Nanobody design against a BspA family leucine-rich repeat protein

The site on this bacterial BspA family leucine-rich repeat surface protein poses a problem of mixed chemistry. Its loops carry tyrosines and phenylalanines interspersed with arginines and aspartates, so a binder has to cover aromatic surface while accommodating charges of both signs.

Target sequence: MKYTPKTKKELKTLCNDLSINLGDIDTSLITDMSQLFLNTERMNFSGIENWNVSNVEDMYSMFSDCKNFTSDLSRWNVSNVEDMRGMFYGCNSFTSDLSKWDTNKVIDMAFMFCDCNSFNADLSNWNVSNVEDMSYMFFHCKNFTSDLSRWNVSNVENMRGMFDDIPGYIKPNWCE

Starting nanobody: EVQLVESGGGLVQAGGSLRLSCVASGITDLDGEMAWYRQPPGNERDWVATIVYGFQLYADSVKGRFTVSRDNAKNTLYLQMNSLEPEDTATYYCWDFESKIWGQGTLVTVSS

The two are predicted to dock like this:
């Protein structure tokens, strides 16, 4: 690891330097990654798969509009994350297997996979019991087929547009 | 009470651009859901675009040509319409989800 940023600002400066390989960054001290790649010119995310995100609490819009983002995030420890709103909004090529993510602390998933046209991970085992907002979560998620019938959505206050425009998708009984 | 006033409509040739404005008063949630709809002559009102927080959603017929935005300092919702086609001819309405209030509309006519 060549870089150990202590602040979000330091981390964002490194991420905006296209000559830096993301795998050279030790992210273990970072708690806030909100909007980290929003409006990025970066096309190469190689090495991000190995980031230590175990202390991250906020991933709001982290990869928003990263149309070519394809990295495998299956090994990320997201167990302390509370905000995933818009995290993959507009990630048209994103297909990572997120089935093993521990989402128990997440409060907000609004727009999380909105316009993720390629995304179809098995999310059936996610713990969403603390989530309060799922509005537009899968809007336009054209290939999504995951069976969410077992989700505990008892704290969700907003499901507006959650499954709109997904061809052939059978909504769970708890959705309206 | 919420009031919405649209402006910026007019006559434009195909391929042209217009920017619509919707001045909103009485809005208490500046990150709340607002939308543009349009009603073509003799047809039903169709959804065009939605903004909520910093996220934008578009109908397929306008994606890539229209951009919805807002300026919270001015309490104004915008619709930038580029590459206009005759099929875009309609009265355009601003809509606020929380209050369920519509504006009175602004007419856009796109000539071929």
């Amino acid at each position: 690891m060549k870089y150990t940023p202590k602040t979000k600002k330091e981390l964002k400066t490194l991420c905006n330097d296209l000559s830096i390989n993301l795998g050279d960054i030790d992210t273990s001290l970072i708690t806030d990654m909100s909007q980290l790649f929003l409006n990025t010119e970066r096309m190469n995310f190689s090495g991000i798969e190995n980031w230590n995100v175990s202390n991250v609490e906020d991933m709001y819009s982290m990869f928003s509009d990263c149309k070519n983002f394809t990295s495998d995030l299956s090994r990320w420890n997201v167990s302390n994350v509370e905000d995933m709103r818009g995290m993959f909004y507009g990630c048209n090529s994103f297909t990572s297997d997120l089935s093993k993510w521990d989402t128990n602390k997440v409060i907000d998933m609004a727009f999380m996979f909105c316009d993720c046209n390629s995304f179809n991970a098995d999310l059936s085992n996610w713990n969403v019991s603390n989530v309060e907002d799922m509005s537009y979560m899968f809007f336009h998620c054209k290939n999504f087929t995951s069976d969410l019938s077992r989700w505990n959505v008892s704290n969700v206050e907003n499901m507006r547009g959650m499954f709109d425009d997904i061809p052939g998708y059978i909504k769970p009984n708890w959705c309206e | 009470e919420v009031q919405l006033v649209e402006s910026g409509g007019g006559l434009v040739q195909a391929g042209g651009s217009l920017r619509l404005s919707c001045v909103a008063s009485g809005i208490t949630d500046l990150d709340g859901e607002m939308a543009w709809y349009r009603q073509p002559p003799g047809n039903e009102r169709d959804w065009v675009a939605t903004i909520v927080y910093g996220f934008q959603l578009y109908a397929d017929s306008v994606k890539g040509r229209f951009t919805v935005s807002r300026d919270n300092a001015k309490n104004t919702l915008y619709l930038q319409m580029n590459s206009l086609e005759p099929e875009d001819t309609a009265t355009y309405y601003c809509w606020d989800f929380e209050s369920k209030i519509w504006g009175q509309g602004t007419l856009v006519t796109v000539s071929s």

Residues are numbered sequentially along each chain, with no antibody numbering scheme. All structures and binding effects described here come from a predictive model, and none from experiment. Every change is made in the nanobody, and each trial is compared with the template, meaning the best design so far.

Trial 1. Y53L in CDR2 with F97Y in CDR3 is predicted to be neutral. Y53 lies against target R85 and F111, whereas leucine reaches only F111. Y97 rests on target R160 as the phenylalanine does, and binder V52 picks up target Y136. These small shifts may offset one another, and the starting design remains the template.

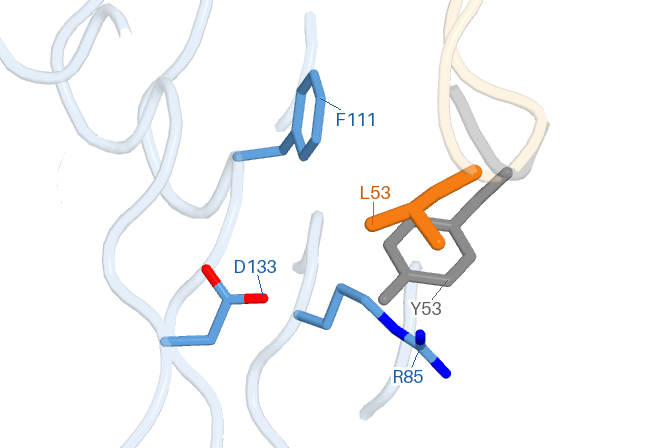
Y53L near target R85, F111 and D133, with the old side chain gray, the new one orange and target residues blue. Each close-up shows one of several predicted models, with close polar atoms joined by dashes; some don't hold up in repeat predictions, and the text doesn't count them.

Trial 2. E33F in CDR1 together with F55N in CDR2 strongly underperforms in silico. In the template, E33 forms a salt bridge with target R160 and a hydrogen bond to Y136, while F55 nestles among target Y60, R85, G86, Y89 and F111. The variant gives up both a carboxylate and a well-surrounded ring, and the model cannot place it reliably. Either loss could be responsible.

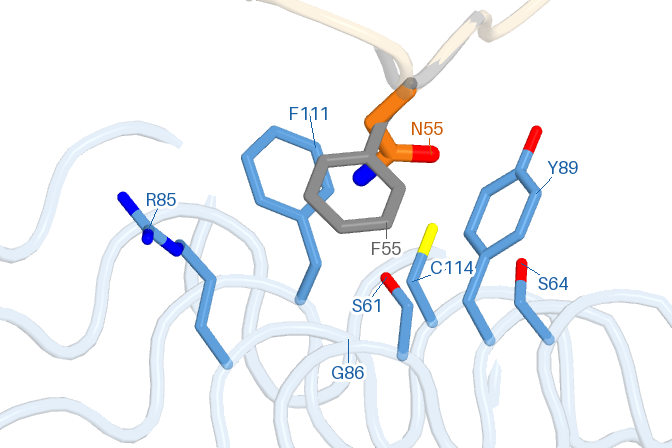
F55N, laid onto the template's pose, with target R85, G86, Y89 and F111.

Trial 3. With E33R and the CDR2 change Q56A, predicted affinity is much lower. No dependable binding geometry emerges. Arginine would put a positive charge beside target R160, making repulsion a plausible cause. Q56 bonds to target Y89 through its backbone, which alanine could in principle still do.

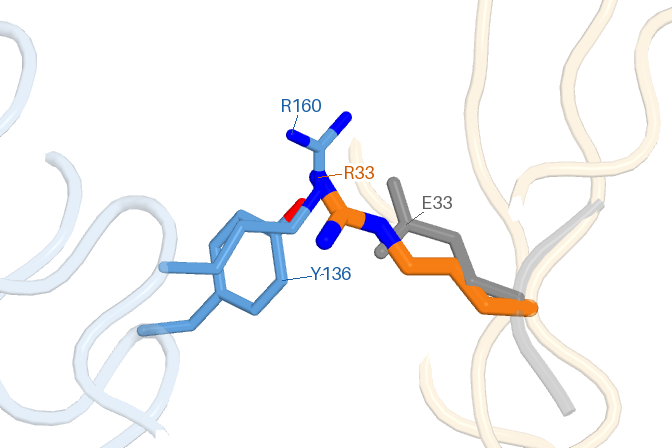
E33R, laid onto the template's pose, with target Y136 and R160.

Trial 4. E33L plus F97N is predicted to destabilize the complex severely. Both original side chains meet target R160, one by charge and the other by laying a ring against it. Leucine cannot form the ion pair and asparagine offers little surface. This may explain why the model finds no convincing placement.

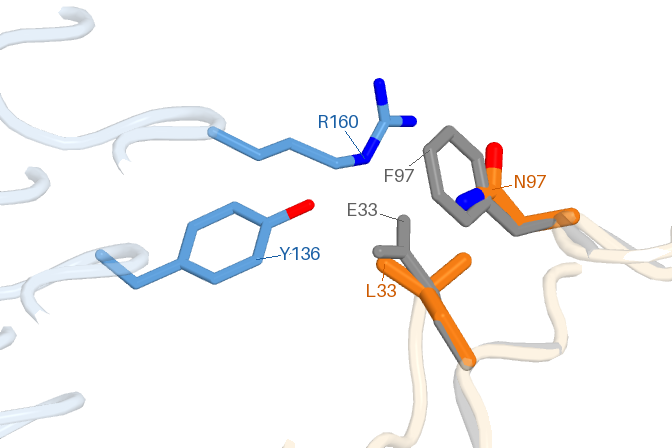
E33L and F97N, laid onto the template's pose, with target Y136 and R160.

Trial 5. The CDR3 pair W95Q and F97Y leaves predicted affinity essentially unchanged. W95 only grazes target R160, so little is lost when glutamine makes no lasting contact. Y97 again leans on R160, suggesting that an added hydroxyl is tolerated but contributes little. Neither change is kept.

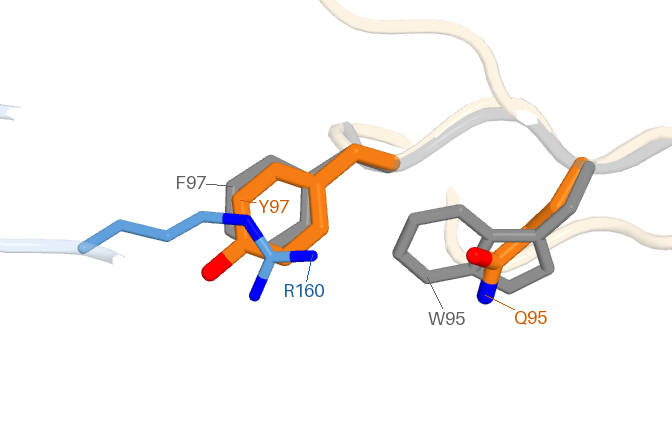
F97Y and W95Q beside target R160.

Trial 6. F55V combined with Q56M is predicted to be highly deleterious, and the variant has no trustworthy pose. Valine is hydrophobic, but probably too short to span the patch from target Y60 to F111 that the phenyl ring covers. A contribution from Q56M cannot be excluded.

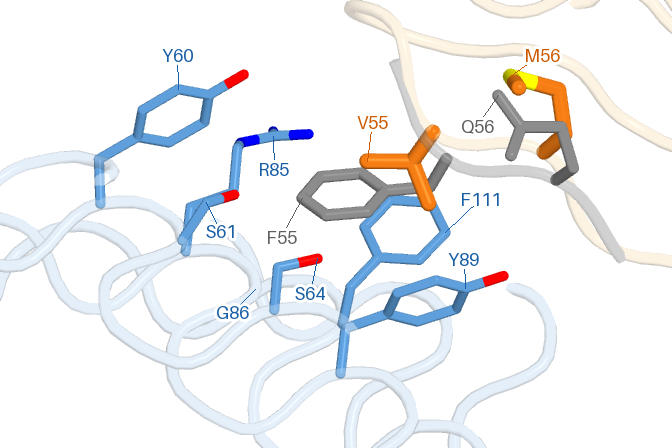
F55V and Q56M with target Y60, R85, G86, Y89 and F111.

Trial 7. E33A with Q56M underperforms in silico. M56 preserves the backbone hydrogen bond to target Y89, which also points to valine as the larger problem in trial 6. A33 merely brushes target R160, with no salt bridge and no hydrogen bond to Y136. Losing these polar contacts is the likelier cost.

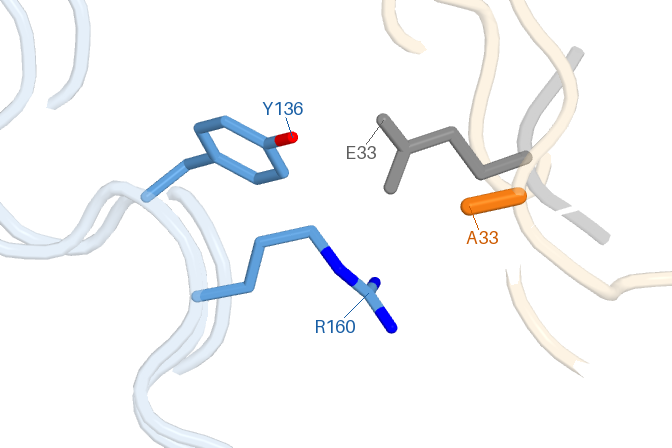
E33A with target Y136 and R160.

Trial 8. Pairing E33L with F97M gives a far lower predicted affinity. As in trial 4, the model settles on no credible pose. Methionine is a closer substitute for phenylalanine than asparagine is, yet the result is similar. Suspicion falls on the shared E33L, which leaves target R160 without its acidic partner.

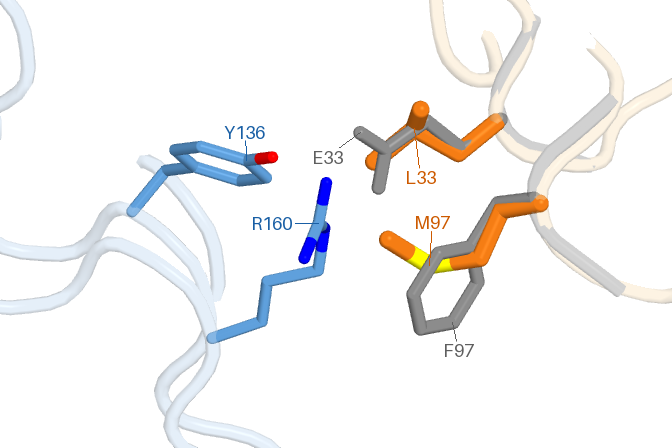
F97M and E33L, laid onto the template's pose, with target Y136 and R160.

Trial 9. E33Y and F97L together are predicted to destabilize the complex. Y33 both touches and hydrogen bonds to target Y136, and L97 stays against R160. The salt bridge is missing, however, which suggests that satisfying Y136 does not make up for the glutamate's charge.

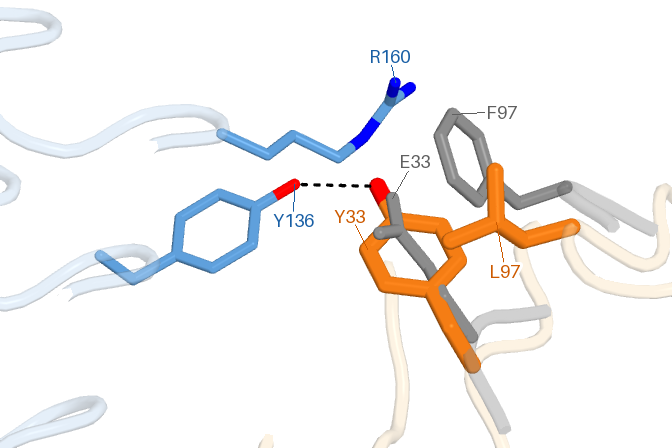
E33Y and F97L with target Y136 and R160.

Trial 10. The CDR2 changes F55S and Y58F underperform in silico by a wide margin. The variant cannot be positioned with any certainty. Y58 has only a glancing contact with target H140, so the more probable cause is the small, polar serine, which would leave the surface around target Y89 and F111 uncovered.

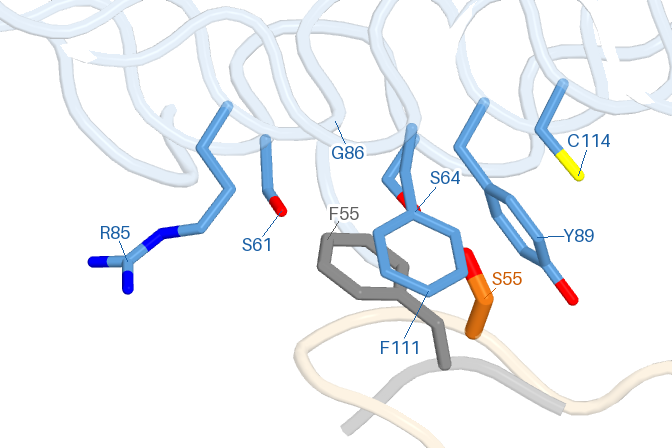
F55S, laid onto the template's pose, with target R85, G86, Y89 and F111.

Trial 11. For E33N with F97L, predicted affinity is lower. L97 keeps the contact with target R160, and binder V52 gains one with Y136, but N33 holds on to nothing. A short, neutral amide apparently supplies neither the reach nor the charge of glutamate.

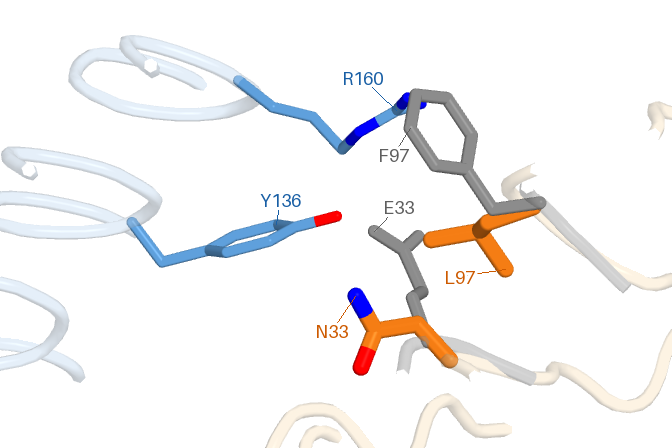
E33N and F97L with target Y136 and R160.

Trial 12. L57I in CDR2 with K100G in CDR3 outperforms the template in silico. L57 contacts target F111, Y136 and F139, while isoleucine retains only Y136 and F139. Position 100 has no persistent target contact before or after. The contacts do not explain the gain, though branching at 57 or flexibility at 100 might alter loop shape. Both changes enter the template.

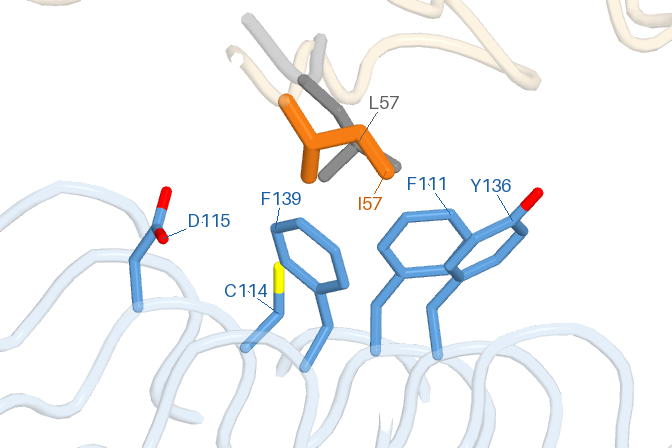
L57I with target F111, Y136 and F139.

Trial 13. M34L in CDR1 with Y53R is predicted to be beneficial. In this template Y53 only skims target R85, F111 and D133. Arginine forms salt bridges with target D108 and D133, which plausibly outweigh its closeness to the positive R85. Binder V52 gains packing on target Y136 as E33 loses it. Residue 34 stays off the interface, though an indirect effect is possible. Both changes are carried forward.

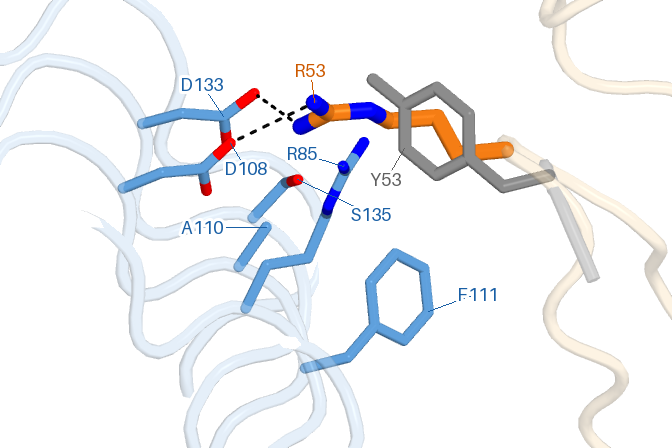
Y53R with target R85, D108, F111 and D133.

Trial 14. F55L with Y58F is predicted to be strongly deleterious. Leucine still meets target Y89 and F111 but loses Y60, R85 and G86. F58 grazes target H140 just as tyrosine does, and a new hydrogen bond from binder framework residue K63 to H140 does not compensate. Even a sizeable aliphatic group seems a poor replacement for the flat ring at 55.

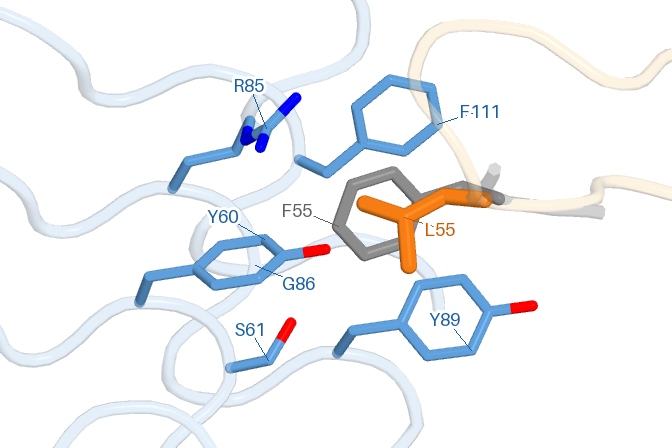
F55L with target Y60, R85, G86, Y89 and F111.

Trial 15. V52Y and R53L, both in CDR2, are predicted to stabilize the complex. Y52 keeps valine's contacts with target F111 and Y136, extends to R160, and hydrogen bonds to N158 and R160. L53 trades the salt bridges and the like-charge encounter for packing on target R85 and F111. Binder E33 shifts its packing from R160 to Y136 while keeping its salt bridge. The tyrosine's added bonds are an attractive explanation, but neither change is tested alone. The pair joins the template.

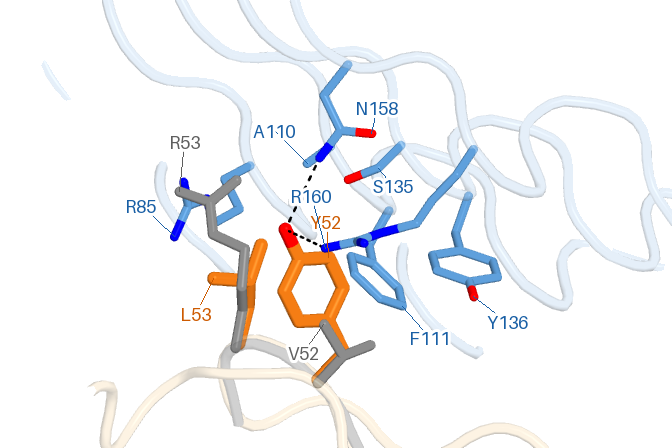
R53L and V52Y with target R85, F111, Y136, N158 and R160.

Trial 16. With Y52W and F55L, predicted affinity is sharply lower. The nanobody adopts a different pose, in which W52 occupies the former F55 site among target Y60, R85, G86, Y89 and F111. L55 moves to F111 and F139, and both new residues make backbone hydrogen bonds to Y89. The tyrosine's bonds to N158 and R160 disappear. The site appears to attract a ring, but filling it from position 52 does not make up for what is lost.

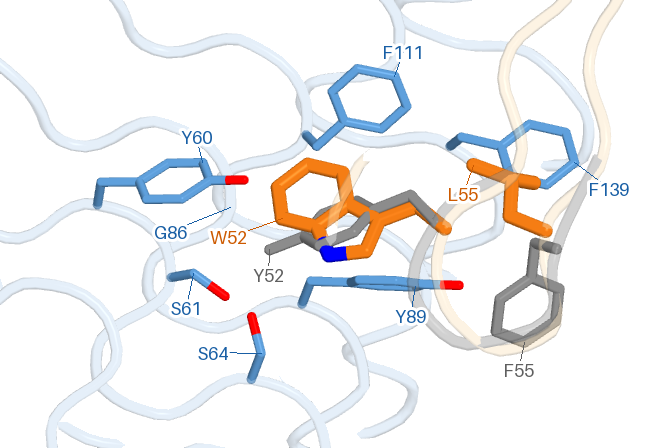
Y52W and F55L, with the old binder laid onto the new pose, near target Y60, Y89, F111 and F139.

Trial 17. E33K with F97L is predicted to destabilize the complex substantially. L97 still touches target R160, but K33 has no stable contact with it or with Y136. Binder Y52 also loses its hydrogen bond to R160 and L53 its contact with R85, while framework D60 gains packing on target H140. Charge reversal beside R160 probably unsettles the neighboring interactions too.

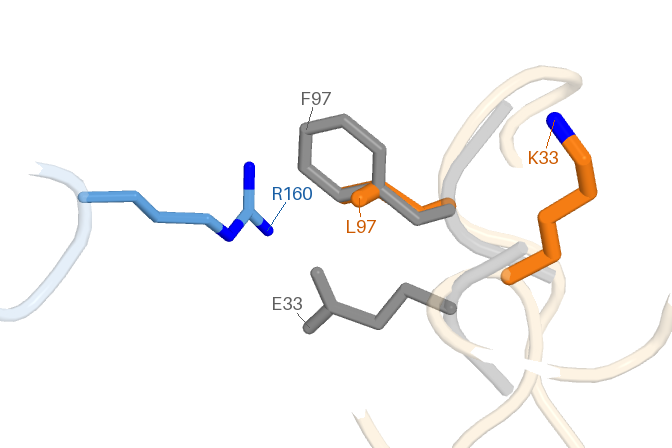
E33K and F97L, with the old binder laid onto the new pose, beside target R160.

The best design is the template from trial 15, which differs from the start by M34L, V52Y, Y53L, L57I and K100G. It far outperforms the starting nanobody in silico, and its interface is modelled with confidence.

Final sequence: EVQLVESGGGLVQAGGSLRLSCVASGITDLDGELAWYRQPPGNERDWVATIYLGFQIYADSVKGRFTVSRDNAKNTLYLQMNSLEPEDTATYYCWDFESGIWGQGTLVTVSS

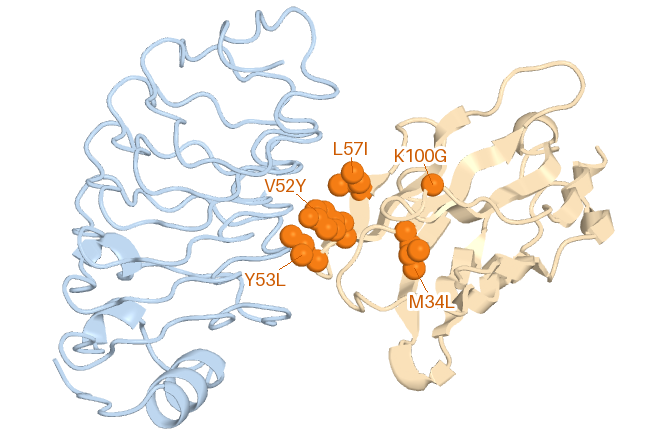
The final complex, with the target pale blue, the binder pale orange and side chains that differ from the start as orange spheres.

The predictions favor a binder built around glutamate at 33, paired with target R160 and Y136, and phenylalanine at 55, covering the patch around target Y89 and F111. Every variant replacing either one underperforms in silico, although each also carries a second change. Tyrosine at 52 suits the mixed surface, offering a ring to target F111 and Y136 and hydrogen bonds to N158 and R160.

Position 53 is more accommodating: arginine can reach the target's aspartates, while leucine accompanies Y52 in the best design. Position 56 contributes through its backbone, isoleucine at 57 fits against target Y136 and F139, and either phenylalanine or tyrosine at 97 can lie on R160. In the framework, W47 rests on target F139 and K63 pairs with target D115. Binder D60 engages target H140 and K142, despite the nearby like charge of D165.

The predictions argue against neutral or positive residues at 33, against small, polar or aliphatic residues at 55, and against combining tryptophan at 52 with leucine at 55.